Scientist: A tryptophan sits among glutamates on a helix of our target, a helix-turn-helix domain-containing protein from Streptomyces. What does a nanobody need to bind there?

Target: MSVHLLFAAADLSPRQVTPLQKLALMKIADSADDQTRISTPTLQRIASWAGVSENQADEIVWELAESGLLAVDRHEDEVSYRVFPDGVPSLRHR

Starting nanobody: DVQLVESGGGLVQPGGSLRLSCAASGRTFSTGFMGWFRQAPGKEREFVVAIFRRGRSFDAVSLEGRFTISRDNAKNTVYLQINSLRPEDTAVYYCASPKRVDIGELDAAESYAYWGQGTLVTVSS

Predicted complex (target, then binder):
């Protein structure tokens, strides 16, 4: 659990995230390790926290990944996240 | 458990255009984004462009917007439109599906777990 990452997610502006995106990101950040940023909440728990269906939570996760606020790692049947509410990485330029 | 099949490669004149296709099977198409890479003879595989399943795309700056990616979710297919073809665009073009979805690493081949067999594009005068 990371209080710093949770509050960074909570401080995101309406220009950066929708309310449902913020709620989902706050849950992922709440479950994150402060040093590694790695978080492993189930999709069901993200959905319950945000008050949405699991299908909606899945869509929100991919929206967050597209904006760079979240990285998603898949390994077999397991999903983990790295959360970046305090600094959005950019695509490397050449 | 994931298969990617590229098509649409061939021989083309400089200044011409080609549209490459990447048909995906399995759960690959639902995993966030798809990428295109290319590899010229004797060179390292280089990033061309990627597209997220919701349509946002990112391209290599060096390609100056000549490469446009799109997707058709109903057909599980990603398209790469290549315009104003030049001899230096001659390469095998690969589509790829990620194991890591991280916008800061979209251009790293290490982010991709599944690769197609490739389709050859030859640009000759």

Colleague: All the structures and binding effects here come from computation, not measurement. Each mutant is compared with the parent, meaning the best design so far.

Scientist: What does S30D/G32R do in CDR1?

Colleague: It is predicted to stabilize the complex greatly and becomes the parent. Both old residues only graze target W62. Now D30 forms a salt bridge with target R74, while R32 lies against W62 and pairs with target D58 and E59, so matching charges probably help. Binder F29 also gains packing, though binder R53 gives up D58 and W62.

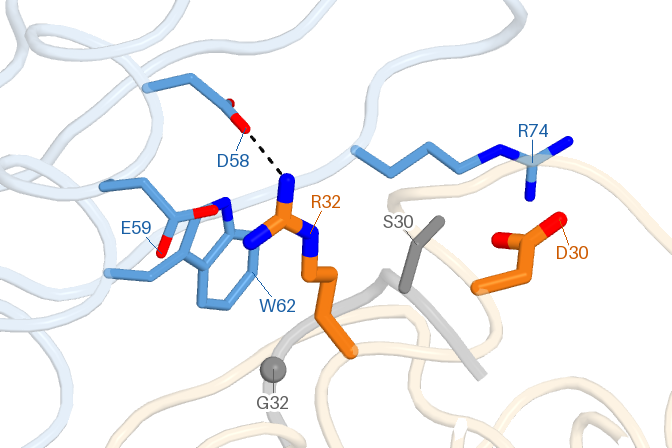
S30D/G32R, with old side chains gray, new ones orange, and target D58, E59, W62 and R74 blue. Dashes in these pictures mark polar contacts in a single prediction; some don't hold up in repeat predictions, and the text doesn't count them.

Scientist: And R32Y/D102F?

Colleague: That is predicted to be highly deleterious, with no reliable pose. It removes the charges behind R32's salt bridges and the one from D102, in CDR3, to target R82. Either loss could be responsible.

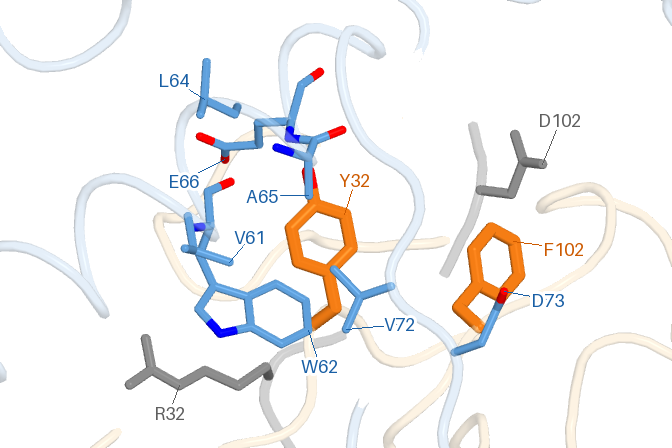
R32Y/D102F overlaid on the parent's pose, near target W62, A65 and D73.

Scientist: What about I103V in CDR3?

Colleague: Expect a much weaker binder. I103 rests against target G68, and the mutant cannot be placed with confidence. Valine, one carbon smaller, may not reach that loop.

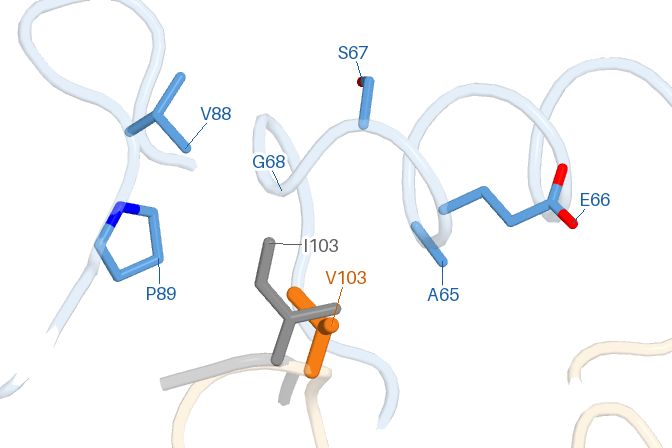
I103V overlaid on the parent's pose, near target G68 and P89.

Scientist: How does R32Y/K99R fare?

Colleague: It is predicted to be very harmful, and its pose is uncertain. K99, in CDR3, makes a backbone hydrogen bond to target R74, which arginine could in principle keep. That casts suspicion on R32Y without isolating it.

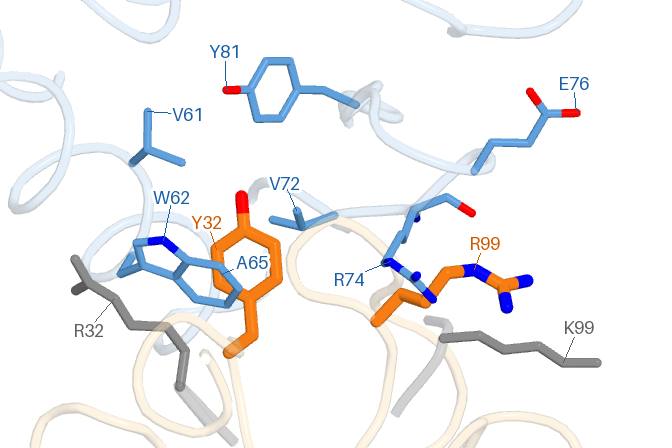
R32Y/K99R overlaid on the parent's pose, near target W62 and R74.

Scientist: And D102S/G104N in CDR3?

Colleague: The pair is predicted to destabilize the complex severely, leaving no dependable pose. D102 touches target A71 and pairs with R82, while G104 only skims the target's C-terminal loop. Losing the salt bridge is a plausible cause.

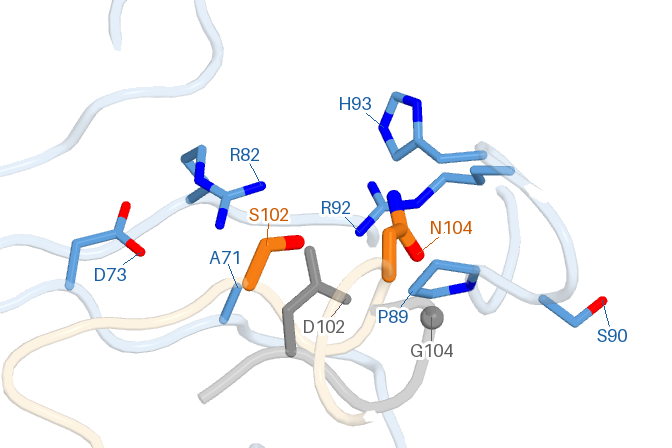
D102S/G104N overlaid on the parent's pose, near target A71, R82 and P89.

Scientist: What does F52L do in CDR2?

Colleague: It is predicted to be strongly deleterious. F52 covers W62, A65 and E66 on the target helix. No clear pose emerges with leucine, which may lack the breadth of the ring.

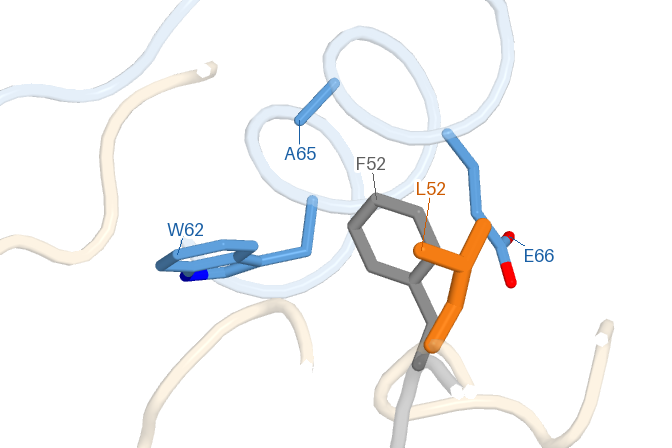
F52L overlaid on the parent's pose, near target W62, A65 and E66.

Scientist: And G104R?

Colleague: This is expected to be a much stronger binder, and it becomes the parent. Where glycine hardly makes contact, arginine hydrogen-bonds to the backbone of target G68 and lies against F84 and P89. Its long stem seems to suit those nonpolar residues while its tip reaches the backbone.

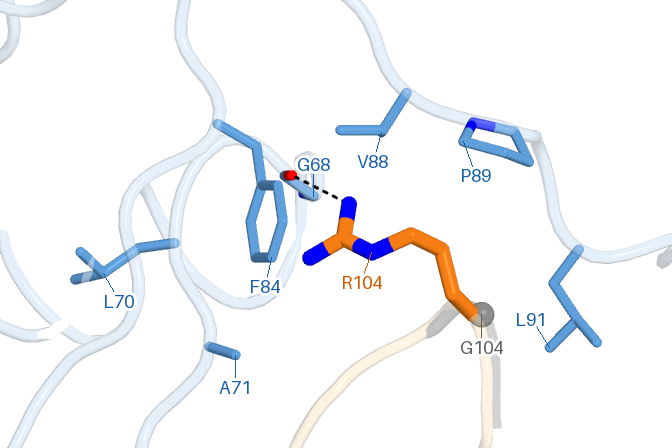
G104R with target G68, F84 and P89.

Scientist: What about V101L in CDR3?

Colleague: The change is predicted to be very harmful. Leucine keeps valine's contact with target W62 and backbone bond to V72, and adds A65. But binder R27 and R32 each lose a salt bridge, and F29 loses target V72, so the extra bulk may displace CDR1.

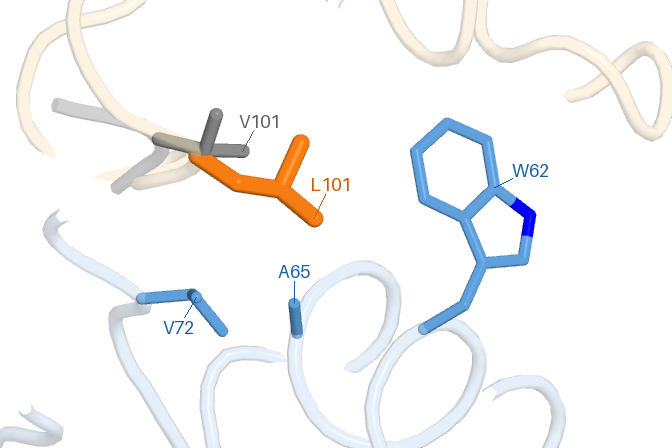
V101L with target W62, A65 and V72.

Scientist: How does R32N/P98V fare?

Colleague: It is predicted to be beneficial, and both changes carry forward. N32 still touches target W62 but lacks arginine's salt bridges, and position 98, in CDR3, has no lasting contact either way. Binder R27 and K99 now lean on target R74 despite sharing its charge. These contacts don't readily explain the gain.

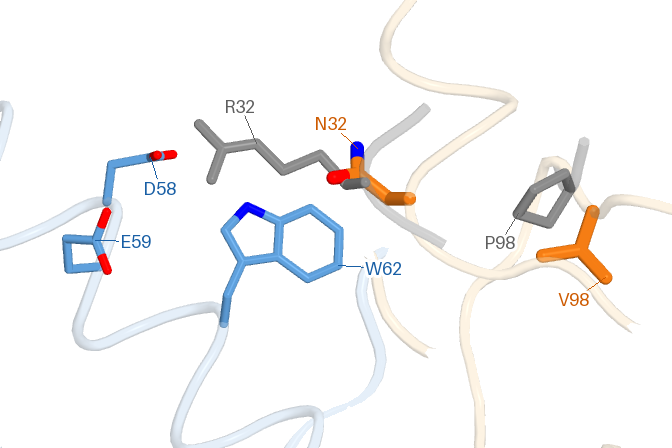
R32N/P98V with target D58, E59 and W62.

Scientist: And D30Q/R54Y?

Colleague: That is predicted to destabilize the complex greatly. Q30 loses the salt bridge to target R74. In CDR2, R54 pairs with target E59, E63 and E66, whereas tyrosine only rests against W62 and E66. Packing apparently cannot make up for the lost charge pairs.

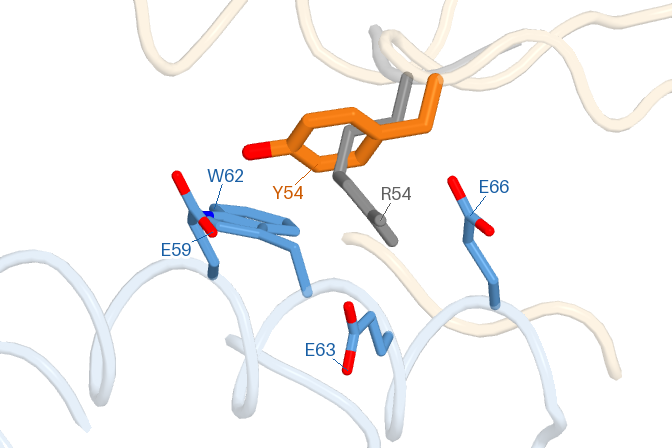
R54Y with target E59, W62, E63 and E66.

Scientist: What does R100L do in CDR3?

Colleague: A far weaker binder is expected. Leucine still touches target D73 and removes a positive charge near target R82, but forfeits the salt bridge to D73. That attraction seems to outweigh the repulsion.

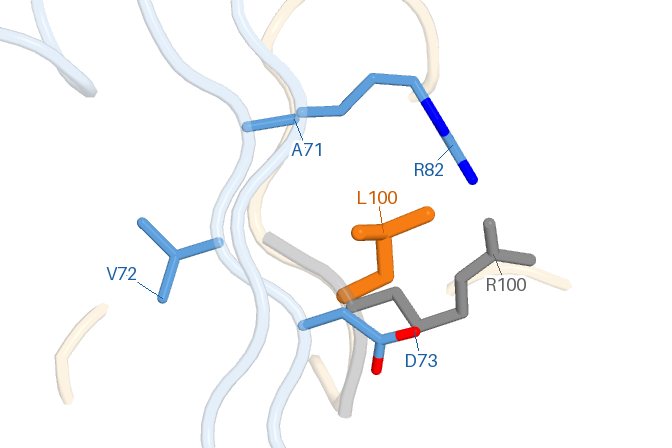
R100L with target D73 and R82.

Scientist: And R100Y/I103P?

Colleague: It is predicted to be highly deleterious, without a trustworthy pose. Tyrosine cannot form R100's salt bridge, and proline may distort the loop where I103 meets target G68 and L91.

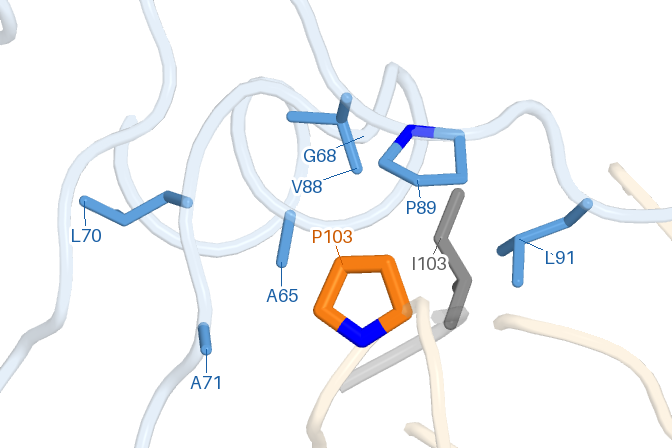
I103P with target G68, P89 and L91.

Scientist: What about F58S/D59E in CDR2?

Colleague: Together they are predicted to be very harmful. Serine gives up F58's hydrophobic contact with target L91, while binder position 59 goes from no steady contact to grazing the target's tail. Binder F52 also slips off target W62 and A65, so lost packing is the likely cost.

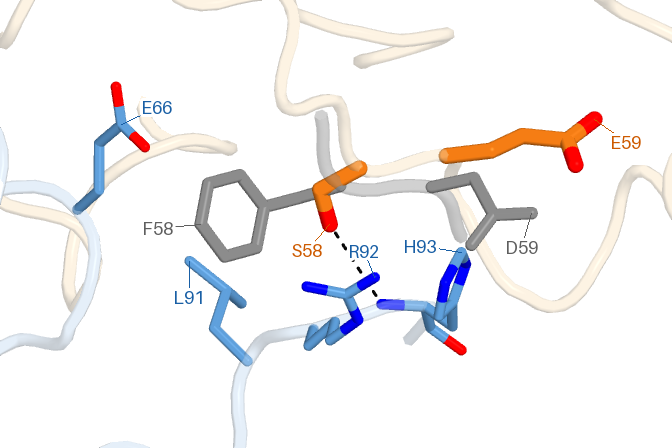
F58S/D59E with target L91, R92 and H93.

Scientist: How does R54V fare?

Colleague: It is predicted to destabilize the complex sharply. The salt bridges to the target's glutamates vanish, and valine merely brushes E66. As a lone change, it is the clearest sign that this acidic patch favors a long, positive side chain.

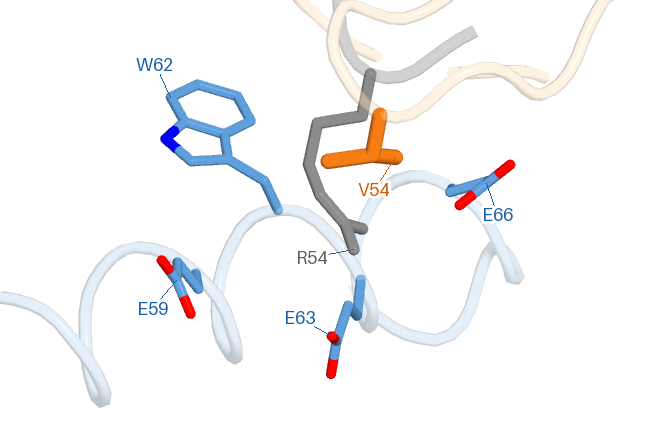
R54V with target E59, E63 and E66.

Scientist: And V101R?

Colleague: That mutant is expected to bind far more weakly and has no convincing pose. V101 sits against target W62 while its backbone pairs with V72, probably leaving little room for arginine.

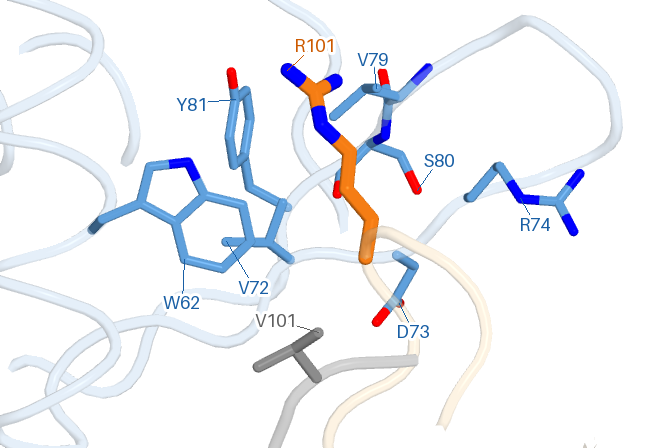
V101R overlaid on the parent's pose, near target W62, V72 and R74.

Scientist: What about R54G/L106I?

Colleague: The pair is predicted to be strongly deleterious. In CDR3, position 106 trades a glancing contact with target H93 for packing against L91. Glycine, though, loses all of R54's salt bridges, which probably dominates.

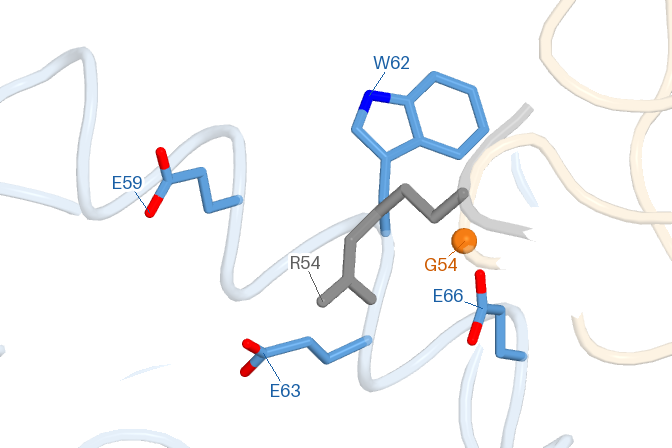
R54G with target E59, E63 and E66.

Scientist: And R27W/N32F in CDR1?

Colleague: It is predicted to be very harmful, with the pose unresolved. R27 touches target R74, hydrogen-bonds to the backbone of E76 and pairs with D77. Tryptophan lacks its charge, and phenylalanine may crowd target W62 where N32 fits.

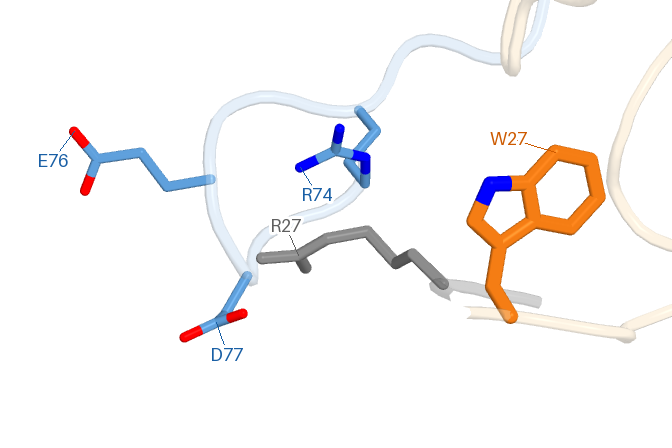
R27W overlaid on the parent's pose, near target R74, E76 and D77.

Scientist: How does R27G/F52W fare?

Colleague: A much weaker binder is expected. Glycine loses all of R27's contacts. W52 touches the same target residues as F52, but binder R54 loses its bridge to target E66, so neither change can be cleared.

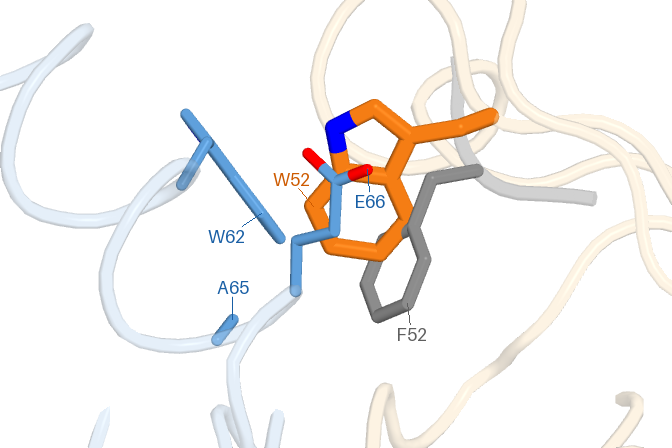
F52W with target W62, A65 and E66.

Scientist: And R27T/F52M?

Colleague: This is predicted to destabilize the complex greatly. Threonine keeps none of R27's contacts, and methionine holds target E66 but loses W62 and A65. Binder K99's backbone bond to target R74 also goes, suggesting wider loosening.

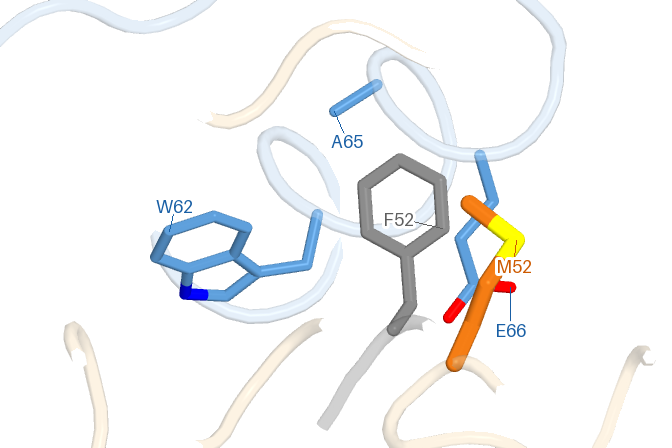
F52M with target W62, A65 and E66.

Scientist: Which design comes out best?

Colleague: The one carrying S30D/G32N/P98V/G104R, which has a confidently modelled interface and is expected to be a far stronger binder than the start.

Its sequence: DVQLVESGGGLVQPGGSLRLSCAASGRTFDTNFMGWFRQAPGKEREFVVAIFRRGRSFDAVSLEGRFTISRDNAKNTVYLQINSLRPEDTAVYYCASVKRVDIRELDAAESYAYWGQGTLVTVSS

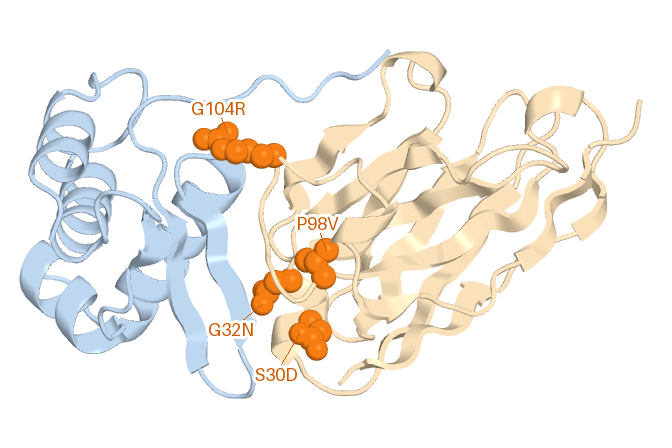
The final complex, with the target pale blue, the binder pale orange and side chains that differ from the start as orange spheres.

Scientist: So what does this target want from a binder?

Colleague: The predictions favor surrounding target W62 with the binder's aromatic F29 and F52, compact V101 and small, polar N32. Around that core they favor matched charges: binder R54 at the helix's glutamates, and binder R27, D30, R100 and D102 opposite target D77, R74, D73 and R82, respectively. Binder K99 and V101 pair with the target strand through their backbones, while hydrophobic F58 and I103 and the long R104 cover the patch around target G68, P89 and L91.

They disfavor removing the binder's charge at 54 or 100, enlarging V101, shortening I103 or replacing F52 with leucine. Aromatics at 32 and losing R27, D30, F58 or D102 also look costly, though those changes only appear alongside others.